# Antibody variants against a cubilin CUB domain

The starting design was an antibody Fv modelled against a CUB domain of the Drosophila melanogaster cubilin homolog.

Target: CGSIYNALSGKFTSPYYPASYPPNIECLWLLEASMGNSLSLTLESMDLEKSESCNRDYLEVREESESGQLIGVYCGNEVPGVIHSRGAIWMKFKSDDDNVGEGFMASYNYE

Starting design: VH: QVQLVQSGAEVKKPGASVKVSCKAFGYTFTRSAIHWVRQAPGQGLEWVGWIFLINGNTNYAQKFQGRVTMTRDTSISTAYMELSRLRSDDTAVYYCARIDIEIFKIDIWGQGTMVTVSS VL: DIQMTQSPSSVSASVGDRVTIACRASESVFEDLNWYQQRPGKAPQLLIYAASNLLSGVPSRFSGSGSGTDFTLTINSLQPEDFATYYCQQDWLSTVTFGGGTKLEIK

Predicted complex (target, then binder):
């Protein structure tokens, strides 16, 4: 699960949103930036299992790639503010061995 | 080797109920979901609903709300669809189909169960 | 509910022809559009998922394109085994709707 996106805007979700996401999955998204464009990423909804340091079910967001600068790691049901990047955004969703929560919906736009 | 095997054909009268079974082989049943899709003779495909197998959560097409119940028995890797208050326009082949957990799309279908509703 | 409209409802073509089938959603389904083939008397089979991804084992003469509301299945150089009915299907936000189908018949 996951995809590479390069359109001017788009939406995507965890698997089976807004039902329950499956256990033990890892989904990867790459939001490509072209020709010097910046990106904005909005978590429109999030309901992931809350854990002390988001070490069970989480969204991990980085600049550019899996080795890029960490922007944040998110869980629970409080969405962060809009995320801005001067280039591509890399995103990972990971779930552990239980399935509590609806998952998430995200949108992105070129700026 | 991944396979869904459905119960046999049924003939019912208007007003009755039918319960179709779908037994899974060759994969981990509870990691996936089962969709139910029907096809009236000579007609297209119509989604009935789905059941998420680990927790039993369901989502039914609006048309079937109040008449359909989907359940599962994880101990025997079997999903069920029950349709009540049958009418003649419920005559169709009823398919179960699973979600592939790598792509999260329907990939494997059962052989279908013909349900005939006639007076 | 999101309604899916397929066109044409039927098509006559010859082996070797190129055929294009259209699918339109009543509102955006983004890229959550899949294509199925159903031969007479058989269950449907997945061909293309998420608009343009060819399922492993499906011949490369099949391709899909589109996003949002307008999608296309293309079959290049038809083969005898391609004469079947084709369905588009959306699965945005865990609901499912099928198109009405396109029957591809031998000319």
């Amino acid at each position: 699960c996951g995809s590479i996106y390069n359109a001017l805007s788009g939406k995507f979700t965890s698997p089976y949103y807004p039902a329950s996401y499956p256990p033990n999955i890892e989904c990867l998204w790459l939001l490509e930036a072209s020709m010097g464009n910046s990106l904005s990423l909005t978590l429109e909804s999030m309901d992931l299992e809350k854990s002390e340091s988001c070490n069970r079910d989480y969204l991990e967001v980085r600049e550019e790639s899996e080795s890029g600068q960490l922007i944040g790691v998110y869980c629970g049901n409080e969405v962060p503010g809009v995320i801005h990047s001067r280039g591509a955004i890399w995103m990972k969703f990971k779930s552990d061995d239980d399935n509590v929560g609806e998952g998430f919906m995200a949108s992105y736009n070129y700026e | 080797q991944v396979q869904l095997v459905q119960s046999g054909a049924e003939v019912k009268k208007p007003g009755a109920s039918v319960k179709v079974s779908c037994k899974a082989f060759g994969y981990t049943f509870t990691r996936s979901a089962i969709h139910w899709v029907r096809q009236a003779p000579g007609q297209g495909l119509e989604w009935v609903g789905w059941i998420f197998l680990i927790n039993g959560n369901t989502n039914y097409a609006q048309k079937f709300q109040g008449r359909v119940t989907m359940t599962r028995d994880t101990s025997i890797s079997t999903a069920y669809m029950e349709l009540s208050r049958l009418r003649s326009d419920d005559t169709a082949v009823y398919y179960c189909a699973r979600i592939d957990i790598e792509i999260f799309k329907i990939d494997i279908w059962g052989q279908g169960t013909m349900v005939t509703v006639s007076s | 509910d999101i309604q899916m409209t397929q066109s044409p409802s039927s098509v006559s073509a010859s082996v070797g022809d190129r055929v294009t089938i259209a699918c339109r959603a009543s509102e955006s389904v983004f890229e959550d559009l899949n294509w199925y083939q159903q031969r007479p008397g058989k269950a449907p089979q997945l061909l293309i998922y998420a608009a343009s991804n060819l399922l492993s084992g499906v011949p490369s003469r099949f391709s899909g394109s589109g996003s949002g509301t307008d999608f296309t299945l293309t079959i290049n150089s038809l083969q005898p085994e391609d004469f079947a009915t084709y369905y588009c299907q959306q699965d945005w936000l865990s609901t499912v709707t099928f198109g009405g189908g396109t029957k591809l018949e031998i000319k």

Numbering is sequential along each chain. HC and LC mark the antibody's heavy and light chains. All structures and binding effects are computed, so experiments might show otherwise.

The Fv sat over a target loop, surrounding its Tyr16 with HC Ala33, Trp50, Phe52 and Ile99 and LC Ser94. HC Phe104 lay against target Cys1, Pro15 and Pro22. LC Phe30 and Trp92 met target Lys11 on a neighbouring strand, while LC Leu93 rested on target Tyr17 and Met105.

## 1. HC Ala33 to Leu, LC Leu93 to Ile

These mutations were predicted to weaken binding greatly relative to the start. The candidate could not be placed reliably, leaving its contacts unknown. A larger HC residue may have crowded target Tyr16, or isoleucine may have fitted poorly against target Tyr17 and Met105.

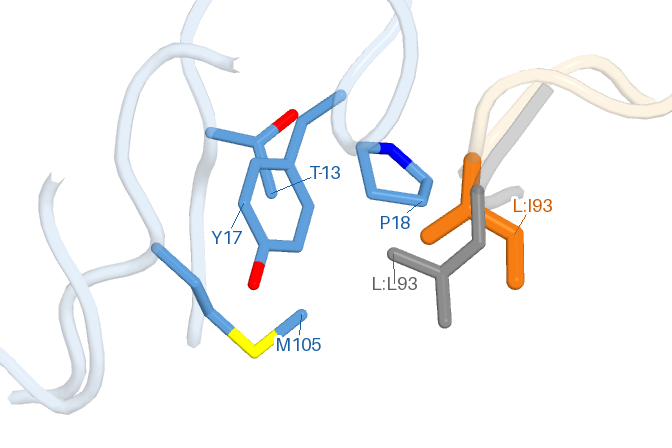
LC Leu93 to Ile, with the old side chain gray, the new one orange, and target Thr13, Tyr17, Pro18 and Met105 blue. Dashes in these pictures mark polar contacts in a single prediction; the text goes by what most predictions agree on, which may be fewer bonds.

## 2. LC Ala51 to Val, LC Leu93 to Gly

Predicted binding was far weaker than for the start, and no trustworthy complex emerged. LC Ala51 had made no consistent contact, so removing the leucine side chain from target Tyr17 and Met105 seemed the likelier cause.

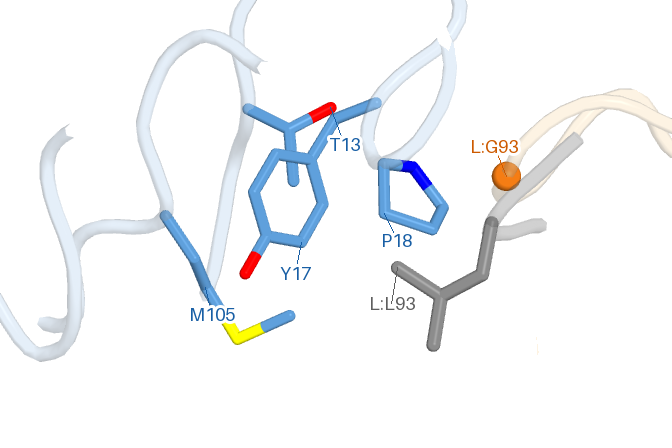
LC Leu93 to Gly, beside target Tyr17 and Met105.

## 3. HC Asn57 to Gln, HC Ile101 to Leu

This pair was predicted to strengthen binding greatly, giving the best design so far. HC Asn57 had only grazed target Ser20. Glutamine, one methylene longer, lay against target Ala19 and hydrogen-bonded to the Ser20 backbone. HC position 101 had no steady contact before or after, suggesting that glutamine's reach mattered more, though it was not tested alone. Elsewhere, HC Arg31 gained a hydrogen bond to the target backbone at Pro23, as LC Ser94 did at Tyr16 and Tyr17.

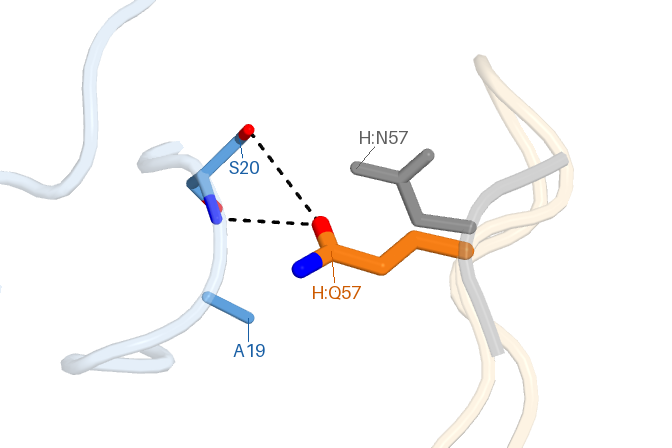
HC Asn57 to Gln, with target Ala19 and Ser20.

## 4. HC Phe52 to Met, LC Leu55 to Gln

Together these were predicted to strengthen binding further, and both were carried forward. HC Met52 kept the phenylalanine's contacts with target Tyr16 and Ser20 and added Ala19, perhaps because a flexible side chain followed the loop better than a rigid ring. LC position 55 had no regular target partner in either form.

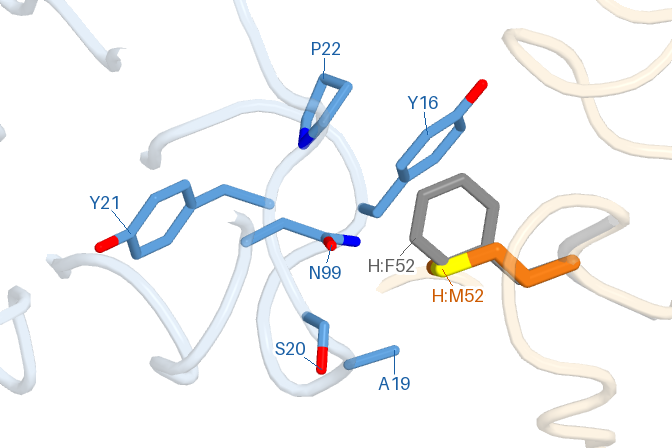
HC Phe52 to Met, near target Tyr16, Ala19 and Ser20.

## 5. HC Ile99 to Thr, LC Ser94 to Trp

Compared with candidate 4, these mutations were predicted to weaken binding sharply. HC Thr99 exchanged nonpolar packing on target Tyr16 for a hydrogen bond. LC Trp94 spread across target Ser14 to Tyr17 and hydrogen-bonded to Thr13 and the Ser14 backbone, but gave up serine's backbone bonds. Broader contact apparently did not repay what was lost.

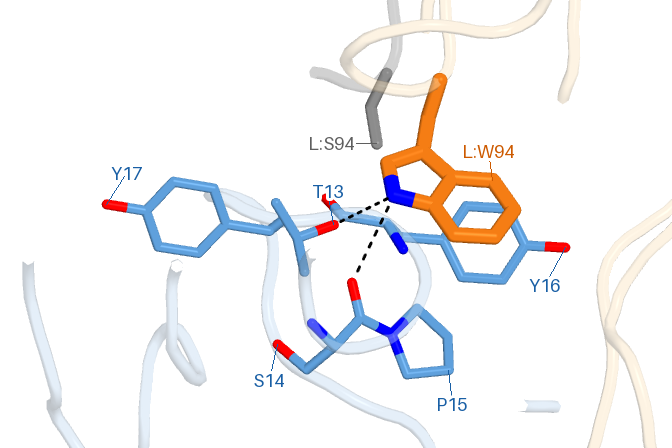
LC Ser94 to Trp, alongside target Thr13 through Tyr17.

## 6. HC Ile54 to Tyr, LC Ser94 to Ala

Predicted binding was essentially unchanged, so candidate 4 remained the best design so far. HC Tyr54 rested on target Pro23 as isoleucine had. LC Ala94 replaced serine's hydrogen bonds with packing on target Tyr16, suggesting that those bonds were dispensable, unless the tyrosine offset their loss.

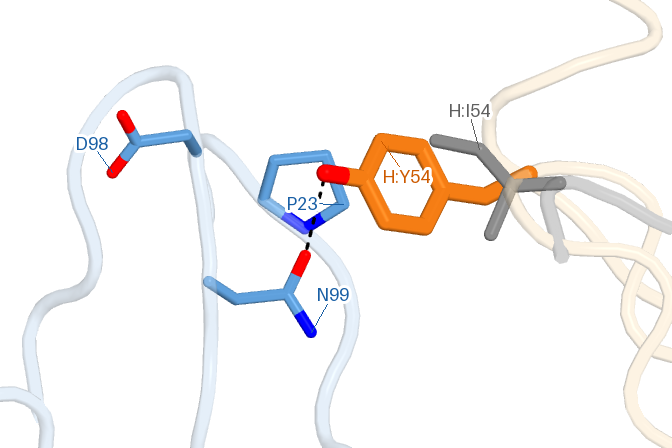
HC Ile54 to Tyr, with target Pro23, Asp98 and Asn99.

## 7. HC Gln57 to Tyr, LC Phe30 to Gly

Much weaker binding was predicted for this candidate. HC Tyr57 still touched target Ala19 but lost the hydrogen bond to the Ser20 backbone. LC Gly30 left no ring to cover target Gly10 and Lys11. Either loss could have been responsible.

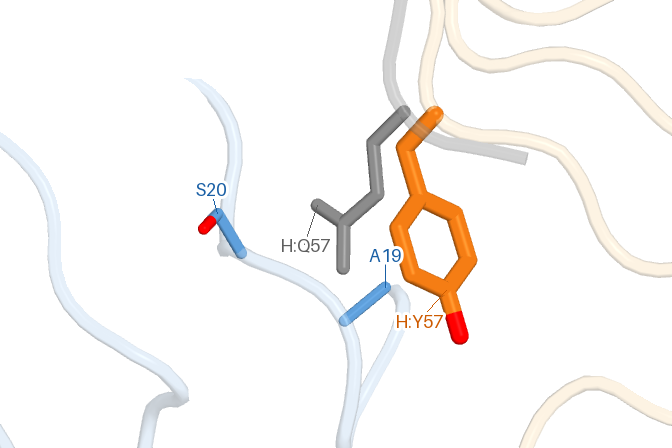
HC Gln57 to Tyr, beside target Ala19 and Ser20.

## 8. HC Phe104 to Ile, LC Ser94 to Val

The mutations were predicted to weaken binding severely, and the Fv shifted on the target. HC Ile104 retained target Cys1 and Pro15 but lost Tyr16 and Pro22. LC Val94 met target Ala19 in place of serine's backbone bonds, and HC Ile99 came away from target Tyr16. Valine's branch may have been awkward so near the loop.

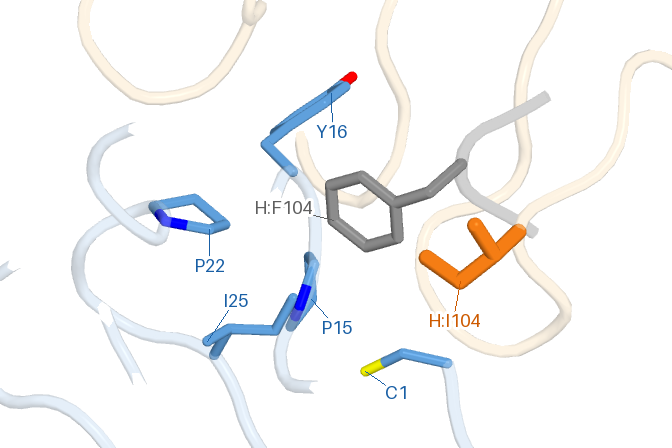
HC Phe104 to Ile, among target Cys1, Pro15, Tyr16 and Pro22.

## 9. LC Glu31 to Tyr, LC Leu93 to Val

This combination was predicted to weaken binding greatly, and it yielded no dependable placement. LC Glu31 had only brushed target Tyr5. Valine may have been too short to replace LC Leu93 against target Tyr17, although the bulky new tyrosine could also have interfered.

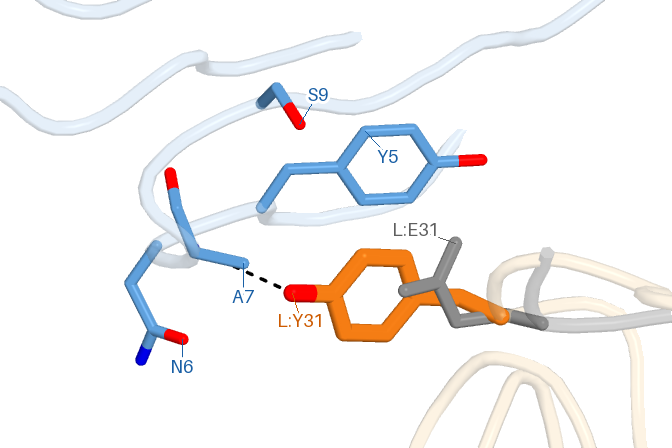
LC Glu31 to Tyr, near target Tyr5, Asn6, Ala7 and Ser9.

## 10. HC Ala33 to Trp, LC Ser94 to Trp

With these tryptophans, predicted binding fell far below that of candidate 4. HC Trp33 reached target Pro22 as well as Tyr16, and LC Trp94 again stretched along the loop. Meanwhile, HC Met52 lost target Tyr16 and Ser20, and HC Gln57 lost its backbone hydrogen bond. The added bulk probably displaced useful neighbours.

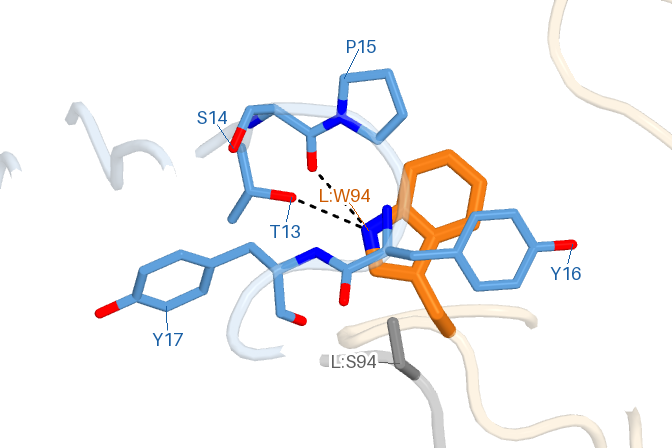
LC Ser94 to Trp, with target Thr13 through Tyr17.

## 11. HC Met52 to Phe, HC Ile99 to Asn

The pair was predicted to weaken binding by a wide margin. HC Phe52 held target Tyr16 but traded Ala19 and Ser20 for Pro22, and HC Gln57 also lost its hold on that stretch. Like threonine earlier, HC Asn99 hydrogen-bonded to target Tyr16, seemingly a poor substitute for hydrophobic packing.

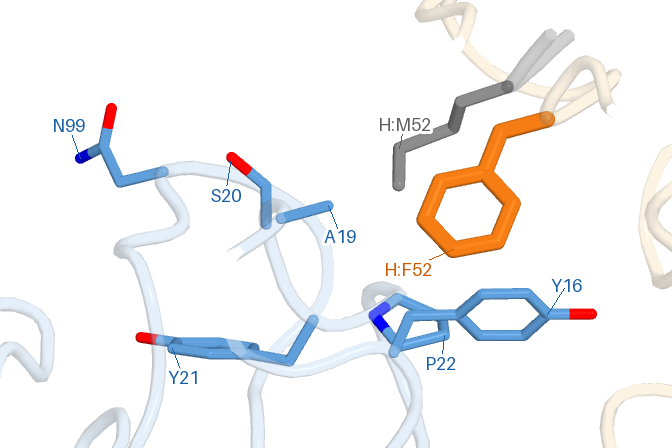
HC Met52 to Phe, beside target Tyr16, Ala19, Ser20 and Pro22.

## 12. HC Met52 to Phe, LC Ser94 to Ala

Binding was again predicted to weaken greatly. HC Phe52 touched target Tyr16, Ser20, Tyr21 and Pro22 but missed Ala19, while LC Ala94 exchanged hydrogen bonds for packing on target Tyr16. Because candidate 6 had tolerated that alanine, suspicion fell mainly on phenylalanine.

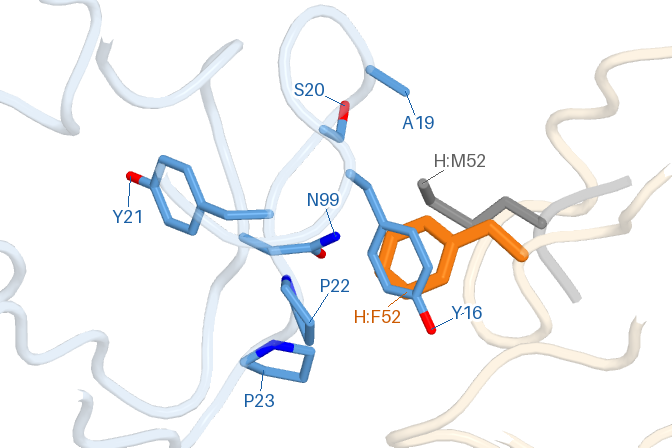
HC Met52 to Phe, with target Tyr16 and Ala19 through Pro23.

## 13. HC Arg31 to Val, HC Ile99 to Leu

These changes were predicted to weaken binding steeply. HC Val31 could not reproduce arginine's hydrogen bond to the target Asn24 backbone, and HC Leu99 scarcely reached target Tyr16. Leucine is about as hydrophobic as isoleucine, so shape may have mattered there too.

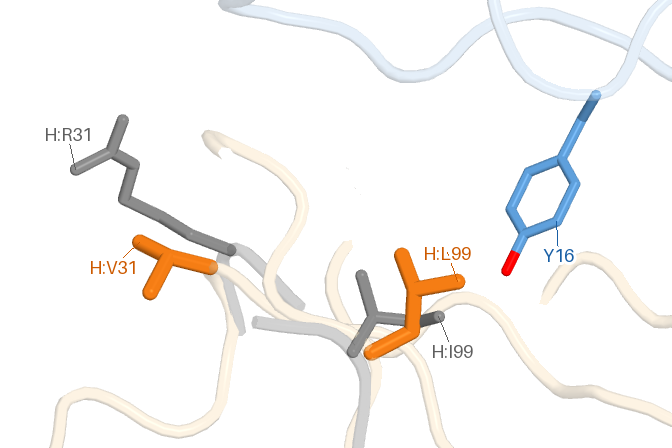
HC Arg31 to Val and Ile99 to Leu, with target Tyr16 and the old binder laid onto the new pose.

## 14. LC Leu93 to Gly, LC Ser94 to Ala

Trimming both side chains was predicted to weaken binding greatly. LC Gly93 only skimmed target Tyr16 and Tyr17 and lost Met105. LC Ala94 lacked serine's hydroxyl but bonded backbone to backbone with target Tyr17. Given candidate 6, the missing leucine was the more plausible cause.

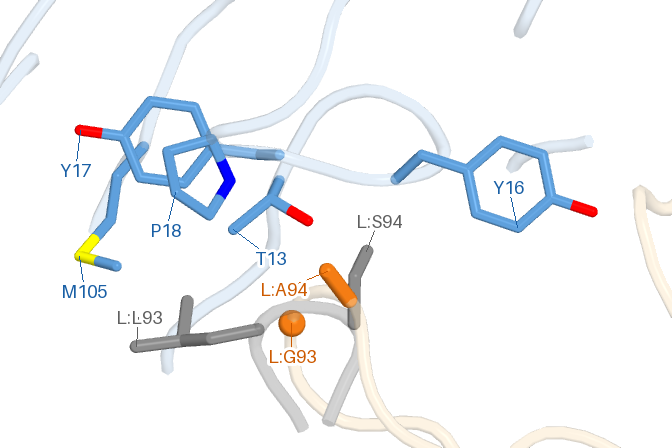
LC Leu93 to Gly and Ser94 to Ala, near target Tyr16, Tyr17 and Met105.

## 15. HC Arg31 to Trp, HC Phe104 to Val

These mutations were predicted to strengthen binding over candidate 4, making this the best design so far. HC Trp31 replaced arginine's hydrogen bond with packing against target Pro23 and Asn24. HC Val104 kept target Cys1 and Pro15, gave up Tyr16 and Pro22, and reached Ile25.

HC His35 and Trp50 now engaged target Tyr16, possibly helped by the room valine left, although LC Ser94 lost its earlier hydrogen bonds. Neither mutation was isolated, and a smaller HC residue 104 had accompanied weaker predicted binding in candidate 8.

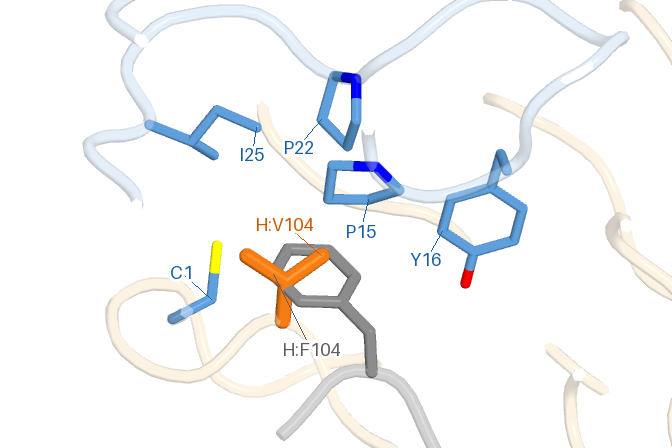
HC Phe104 to Val, among target Cys1, Pro15, Tyr16, Pro22 and Ile25.

## 16. HC His35 to Val, LC Ser94 to Ile

Against candidate 15, this pair was predicted to weaken binding greatly, and the complex could not be modelled with confidence. Valine could not supply the hydrogen bond from HC His35 to target Tyr16, and isoleucine may have crowded the loop where LC Ser94 had met target Tyr16 and Tyr17.

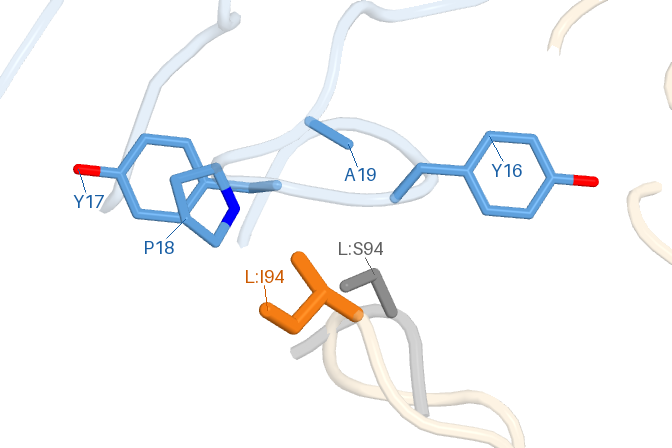
LC Ser94 to Ile, alongside target Tyr16 through Ala19.

## The resulting design

Candidate 15 was best overall, with a confidently modelled interface and far stronger predicted binding than the start. It carried HC Trp31, Met52, Gln57, Leu101 and Val104, and LC Gln55.

Final design: VH: QVQLVQSGAEVKKPGASVKVSCKAFGYTFTWSAIHWVRQAPGQGLEWVGWIMLINGQTNYAQKFQGRVTMTRDTSISTAYMELSRLRSDDTAVYYCARIDLEIVKIDIWGQGTMVTVSS VL: DIQMTQSPSSVSASVGDRVTIACRASESVFEDLNWYQQRPGKAPQLLIYAASNLQSGVPSRFSGSGSGTDFTLTINSLQPEDFATYYCQQDWLSTVTFGGGTKLEIK

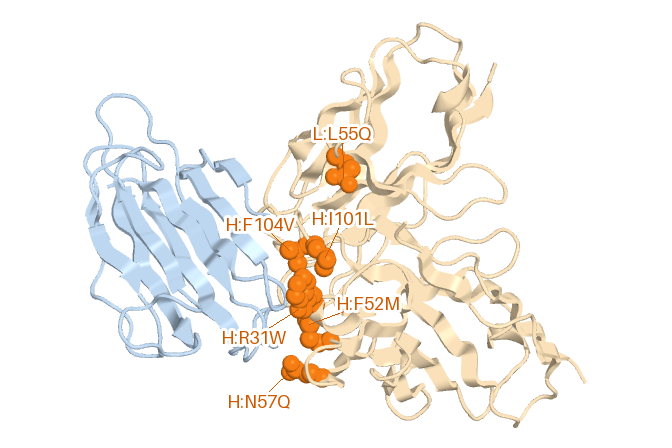
The whole final complex, with the target pale blue, the binder pale orange and side chains differing from the start as orange spheres.

## What this target wants

The predictions favored a close fit around target Tyr16: HC Ile99 and Trp50 for nonpolar packing, flexible HC Met52, and HC His35 for a hydrogen bond. At target Ser20 they favored amides, HC Asn55 and the longer Gln57. Around the edges, they favored aromatic HC Trp31 on target Pro23 and Asn24 together with compact HC Val104 by target Cys1 and Pro15. The best design also retained the rings of LC Phe30 and Trp92 on target Lys11, LC Leu93 on target Tyr17, and a small residue at LC 94.

Because mutations came in pairs, these preferences remain inferences. The predictions argued against bulk at HC 33, bulky or branched residues at LC 94, polar residues or leucine at HC 99, and shortening or reshaping LC Leu93.